# Substitutions in a helical minibinder against a *Corynebacterium glaucum* protein

The target is a cardiolipin synthase N-terminal domain-containing protein from *Corynebacterium glaucum*, possibly just one domain of it. The binder has 79 residues. All structures are predicted, and each effect reflects a computed assessment of the interface rather than a measurement.

Target sequence: MEKNPLAELADHLLAALREGWNSLSRGQRRALGAVLVVDSTAKAIALADLARANKRRVRGPKWAWAPLITFVDILGWVSYFAAGKKR

Starting design: SESEILKKHYEFQIEYYIDLLKDLVKKFKKVAKAEAEGEEEELEALGGISKQTLAIIIFKAVDDLLFTIAVYEYVEAND

Computed backbone of the complex, before any changes:
Amino acid sequence: MEKNPLAELADHLLAALREGWNSLSRGQRRALGAVLVVDSTAKAIALADLARANKRRVRGPKWAWAPLITFVDILGWVSYFAAGKKR
Amino acid sequence: SESEILKKHYEFQIEYYIDLLKDLVKKFKKVAKAEAEGEEEELEALGGISKQTLAIIIFKAVDDLLFTIAVYEYVEAND
Repeated sequence: MEKNPLAELADHLLAALREGWNSLSRGQRRALGAVLVVDSTAKAIALADLARANKRRVRGPKWAWAPLITFVDILGWVSYFAAGKKR
Repeated sequence: SESEILKKHYEFQIEYYIDLLKDLVKKFKKVAKAEAEGEEEELEALGGISKQTLAIIIFKAVDDLLFTIAVYEYVEAND
């Protein structure tokens, strides 16, 4: 039967994730989990702070910071917290 | 509007991550097969990257994709 491209990707992705996870050491699994949690938490906090911030207090447009925080990974939310708002 | 600009950026990011994951999964399969068969020349041709390193990159990309989808849905719901 016909299978849509997204469902096919999901099947292949899940297989790769399962095999990949099983190939990682216990230390690698712990490190990966910690990185994912810290990064997601930091991004969520940065976006919440951005959403509450006054436009006049933000260096540059808020619509540019939001994608930067989500797309440029750790550099995004570090940059926002370090230099995203005026003193 | 700023809301439309923001939604367009997140739509682009979602598409970017989906395309990236397609390529990463293809590479993962090739590397995993070459490692299992001991094909050292093929592993070098694939960049010398391990199955484990690719797995870590794929997990991170999936996490980024899911987070971006959640943010996009929030923006849509609050537009």

The binder sits on a mostly helical surface through its helices 1 and 3. Helix 1 begins against target Trp63, Pro67 and Phe71 and continues past target Leu9, His12 and Leu13. Helix 3 crosses target Leu17, Trp21 and Leu32, passes the charged Asp39, Lys43 and Asp73, and ends near target Leu47.

## 1. K22F/I56L

K22F/I56L leaves the modelled interface essentially unchanged. In helix 1, Phe22 keeps the lysine's contact with target Leu9 and adds Pro5. In helix 3, Leu56 reaches target Leu32 as well as Leu24. The extra packing brings no clear benefit, so the starting sequence remains the working design.

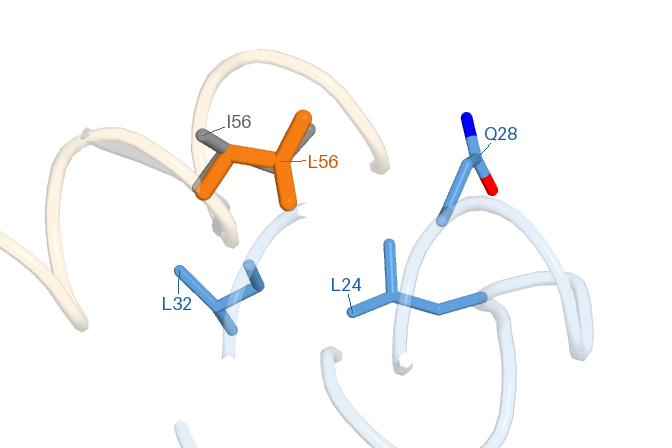
I56L beside target Leu24, Gln28 and Leu32, with the old side chain gray, the new one orange and target residues blue. In every panel, a dashed line is a polar contact in that particular model; the description keeps to bonds found in a majority of the models.

## 2. Y10L/F28Y/Q52E

With Y10L/F28Y/Q52E, the modelled interface deteriorates. Binder Tyr10 hydrogen-bonds to the backbone of target Ala66 and rests against Pro67 and Thr70, whereas leucine, lacking a hydroxyl, only grazes Thr70. Tyr28 trades packing against target Glu19 and Gly20 for a hydrogen bond to the Gly20 backbone. Glu52 keeps the glutamine's contacts, but neighboring binder Lys51 loses its salt bridge to target Glu19. Any of these changes could contribute.

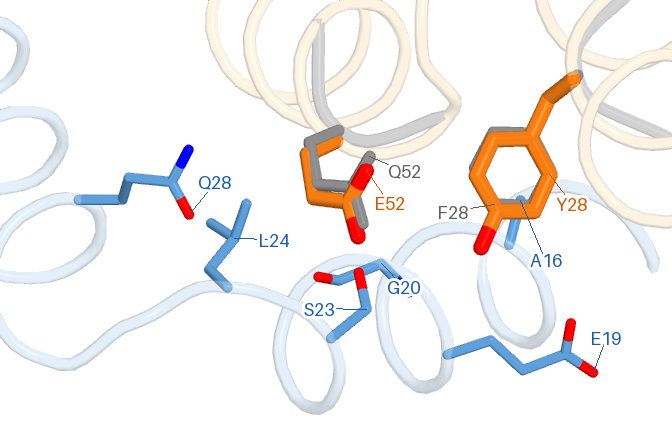
F28Y and Q52E with target Ala16, Glu19, Gly20, Ser23 and Leu24.

## 3. Q52S/I58F

Q52S/I58F is computed to be strongly unfavorable. The short Ser52 largely gives up the glutamine's hold on target Ser23 and Leu24. Phe58 spreads from target Leu17 onto Leu13 and Ala16. Either the shortened side chain or the bulk of the ring may be responsible.

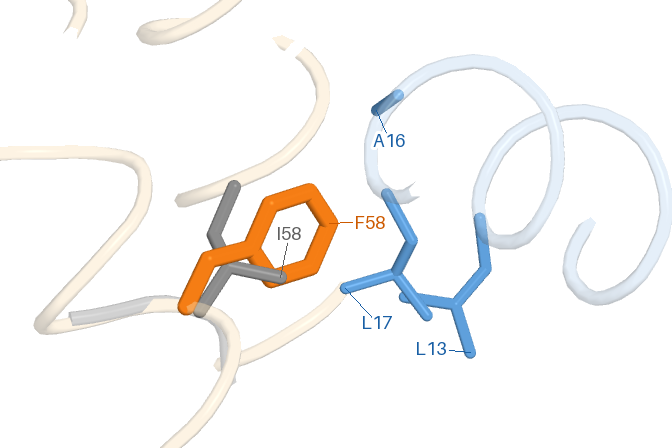
I58F beside target Leu13, Ala16 and Leu17.

## 4. E39D/I58L/D63R

E39D/I58L/D63R improves the modelled interface and becomes the working design. Binder Asp63 sat close to the like charge of target Asp39. Arginine instead forms salt bridges with target Asp39 and Asp73, keeps a hydrogen bond to Ser40 and adds one to the Leu36 backbone. This charge match plausibly outweighs its proximity to target Lys43 and the loss of binder Lys60's bridge to Asp39.

Leu58 covers target Leu13, Ala16 and Leu17, as phenylalanine did, with less bulk. Binder position 39, in a loop, has no lasting target contact in either form. The gain cannot be assigned to a single substitution.

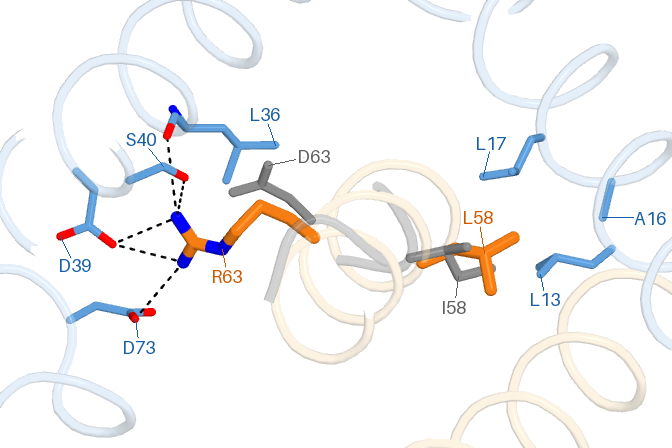
D63R and I58L with target Leu13, Ala16, Leu17, Leu36, Asp39, Ser40 and Asp73.

## 5. L21Y/V25E/A55H

After L21Y/V25E/A55H, the modelled interface deteriorates sharply, and the binder cannot be placed reliably. In the working design, Leu21 and Val25 lie against target Leu13, and Ala55 faces target Gly20. Larger or charged side chains may not fit these close, nonpolar contacts, though no dependable structure shows this.

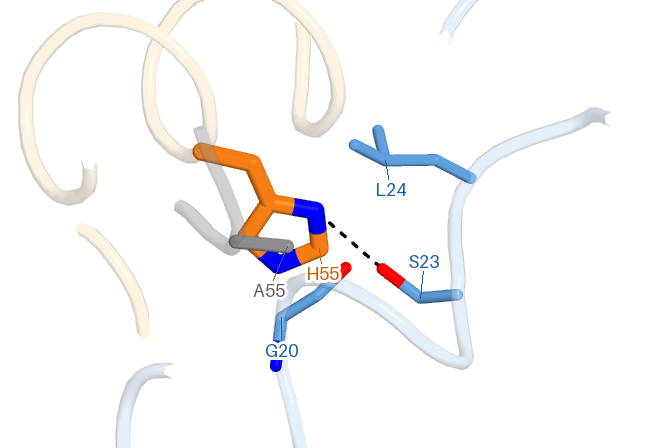
A55H near target Gly20, Ser23 and Leu24.

## 6. Y10L/Q13S/F59L

Y10L/Q13S/F59L proves strongly unfavorable in the computation. Leu10 loses the tyrosine's hydrogen bonds to target Ala66 and Thr70 and finds no stable partner. Ser13 still meets target Phe71, and Leu59 still meets target Leu17, Trp21 and Leu32, although both side chains are smaller. Removing Tyr10 is the likeliest cause, given variant 2.

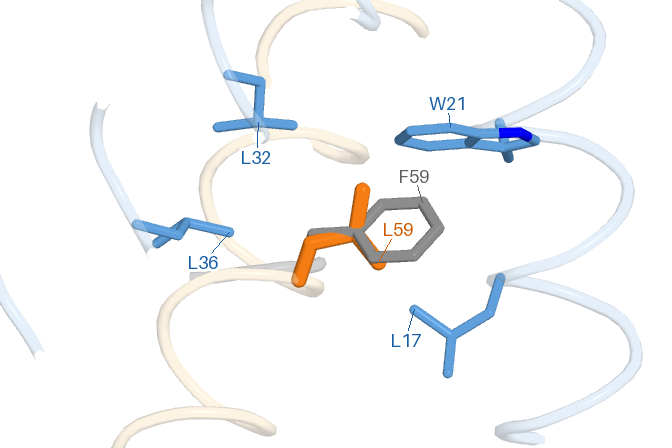
F59L among target Leu17, Trp21, Leu32 and Leu36.

## 7. K29H/T68M

K29H/T68M makes the modelled interface deteriorate. Binder Lys29 lies along target His12 and hydrogen-bonds to it, while the shorter histidine only brushes that region. Met68, in helix 3, contacts target Phe71 just as threonine does. The lost His12 interaction is the more apparent cost.

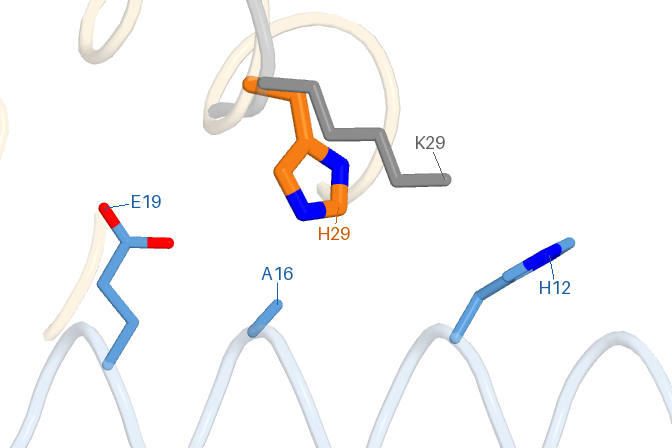
K29H near target His12, Ala16 and Glu19.

## 8. L6H/L21F

For L6H/L21F, the computed effect is highly unfavorable. His6 abandons the leucine's contact with target Pro67, and binder Tyr10, one turn along, loses its hydrogen bonds. Phe21 stays on target Leu13, but binder Leu58 no longer reaches that residue. A polar ring may loosen the start of helix 1, or the larger Phe21 may displace its neighbors.

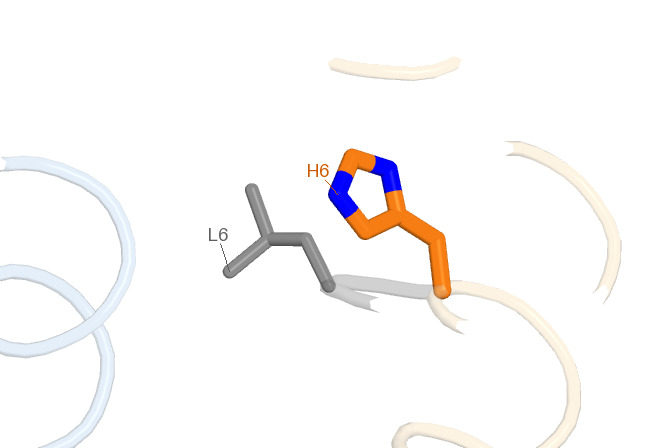
L6H, with the old binder laid onto the new pose and no target residue close enough to draw.

## 9. K29Y/F67E

The modelled interface with K29Y/F67E deteriorates. Tyr29 hydrogen-bonds to the backbone of target His12 and Ala16. Glu67 gains a salt bridge to target Lys43 and a hydrogen bond to Ser40, but surrenders the phenylalanine's packing against Ala44, Leu47 and Thr70. Binder Arg63 also loses its bridge to target Asp73. The new polar bonds apparently do not make up for these losses.

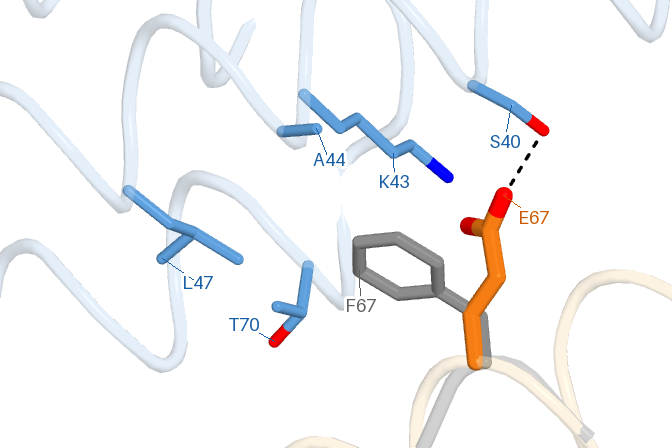
F67E with target Ser40, Lys43, Ala44, Leu47 and Thr70.

## 10. Q13L/A32S

Q13L/A32S is computed to be roughly neutral and is not retained. Leu13 in the binder adds target Pro67 to the glutamine's Phe71 contact, and Ser32 forms a hydrogen bond with target Glu19. Binder Leu6 slips off Pro67, which may offset these gains.

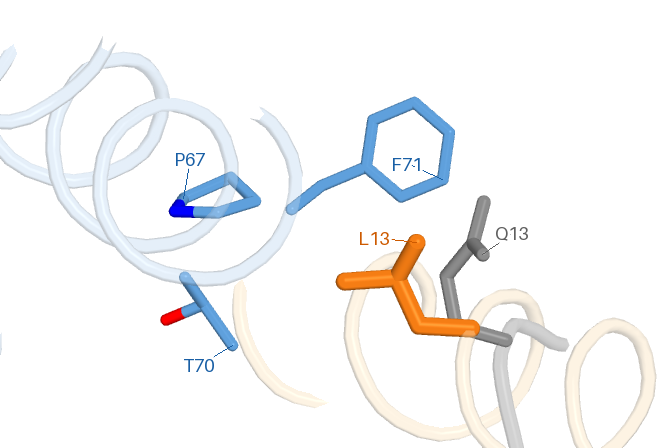
Q13L beside target Pro67, Thr70 and Phe71.

## 11. L6I/R63Y

L6I/R63Y is computed to be unfavorable. Ile6 contacts target Trp63 instead of Pro67. Binder Tyr63 preserves packing against target Leu36 and a hydrogen bond to Ser40, but cannot form the salt bridges to Asp39 and Asp73. This supports a role for positive charge here, although the isoleucine may share the blame.

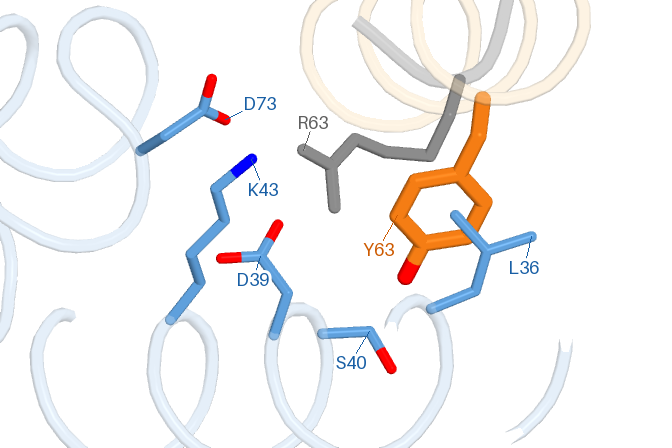
R63Y with target Leu36, Asp39, Ser40, Lys43 and Asp73.

## 12. H9L/E11G

With H9L/E11G, the modelled interface improves, and both substitutions enter the working design. Binder Leu9 keeps the histidine's contact with target Pro67 but not Phe71. Neither Glu11 nor Gly11 engages the target consistently. Leucine may better suit this nonpolar surface, but the contacts do not explain the gain.

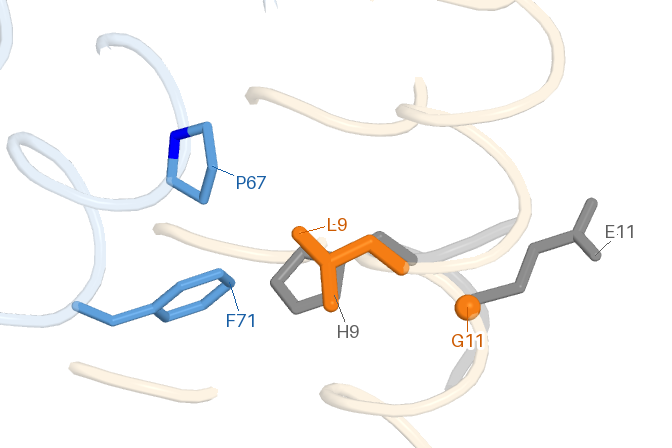
H9L and E11G near target Pro67 and Phe71.

## 13. L6Q/F67R

L6Q/F67R causes a large deterioration in the modelled interface. Gln6 hardly reaches target Trp63 and leaves Pro67, both of which leucine covers. Binder Arg67 loses the ring's contacts with target Ser40, Ala44, Leu47 and Thr70 and brings a like charge beside Lys43. Both charges tried at position 67 accompany a decline, suggesting that nonpolar packing matters more there.

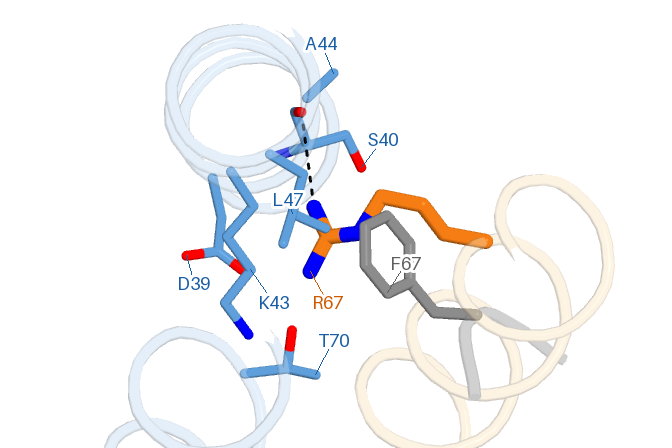
F67R with target Asp39, Ser40, Lys43, Ala44, Leu47 and Thr70.

## 14. Y10W/K29R/Q52L

Y10W/K29R/Q52L is computed to be very unfavorable and yields no trustworthy placement. It replaces the side chains that hydrogen-bond to target Ala66, Thr70 and His12, along with the glutamine lying against target Ser23 and Leu24. Tryptophan is bulkier than tyrosine and lacks its hydroxyl, making it a suspect, but the cause remains unresolved.

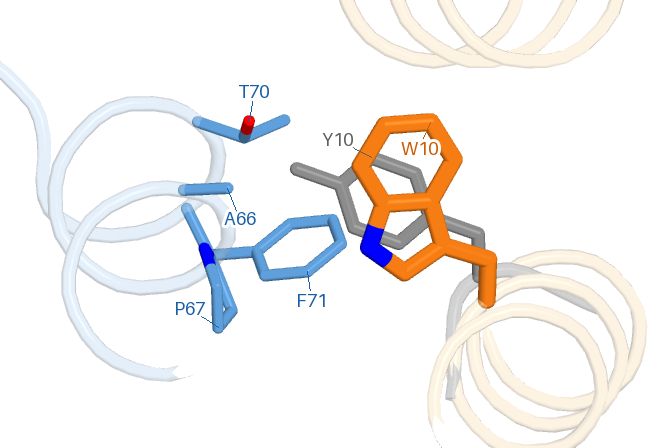
Y10W laid onto the earlier design's pose, beside target Ala66, Pro67, Thr70 and Phe71.

## 15. L6N/K60E

Under L6N/K60E, the modelled interface deteriorates severely. Asn6 keeps target Trp63 but loses Pro67, and binder Tyr10 again loses its hydrogen bonds. Glu60 forfeits the lysine's salt bridge to target Asp73 and most of its contact with Leu36. A negative charge probably suits this acidic region poorly, though either substitution could drive the decline.

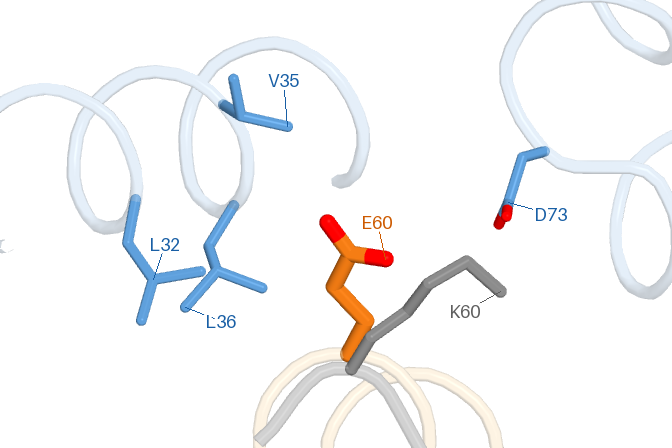
K60E near target Leu32, Val35, Leu36 and Asp73.

## 16. I5L/Q13M

I5L/Q13M is computed to be favorable and is carried forward. Leu5 rests on target Trp63 and Met13 on target Phe71, like their predecessors. Binder Leu9 now reaches Phe71, while Tyr10 loses contact with target Pro67. Flexible, nonpolar methionine may fit the aromatic ring better, but leucine at position 13 brought no clear gain in variant 10, so hydrophobicity alone is an incomplete explanation.

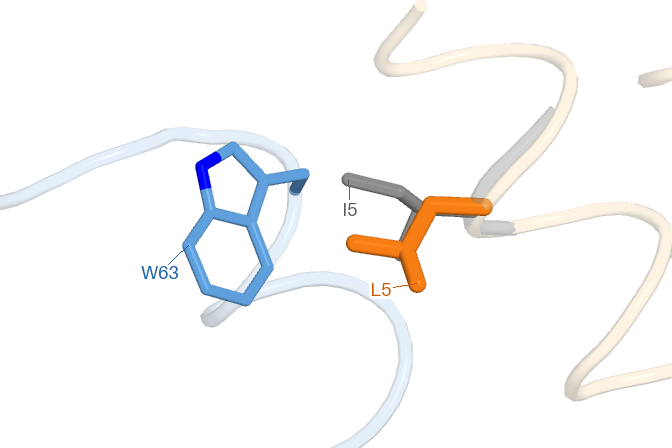
I5L beside target Trp63.

## The final design

Variant 16 is the best overall, carrying I5L/H9L/E11G/Q13M/E39D/I58L/D63R. Its modelled interface is confidently predicted and greatly improved over the start.

Final sequence: SESELLKKLYGFMIEYYIDLLKDLVKKFKKVAKAEAEGDEEELEALGGISKQTLAIILFKAVRDLLFTIAVYEYVEAND

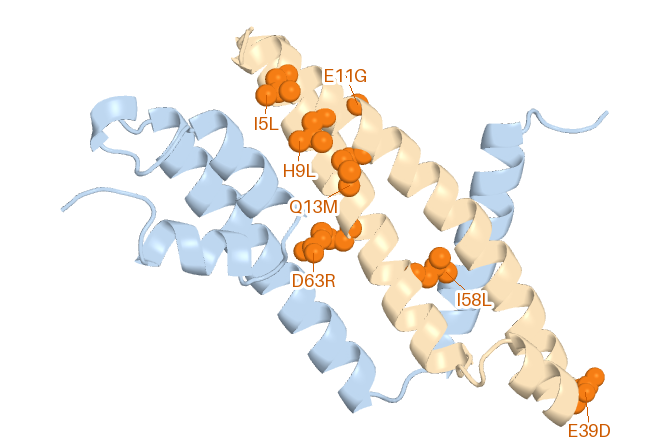
The final complex, with the target pale blue, the binder pale orange and side chains that differ from the start as orange spheres.

## What this target wants

Every variant combines substitutions, so preferences at individual positions are inferences.

On helix 1, the predictions favor nonpolar side chains against target Trp63, Pro67 and Phe71: leucine at binder positions 5, 6 and 9, and methionine at 13. Binder Tyr10 adds hydrogen bonds to target Ala66 and Thr70. Every variant replacing Leu6 or Tyr10 fares worse. Farther along, binder Leu21, Val25 and Phe28 cover the target helix from His12 to Gly20, with Lys29 bonding to His12.

On helix 3, the predictions favor keeping Gln52 and the small Ala55, with Leu58, Phe59 and Val62 around target Leu17. Positive Lys60 and Arg63 complement target Asp39 and Asp73, and Phe67 suits the patch around target Ala44 and Leu47.

The predictions argue against polar residues at binder position 6, extra bulk at 21 or 55, acidic residues at 60 or 63, and either charge at 67. Additional contacts alone do not reliably improve the modelled interface.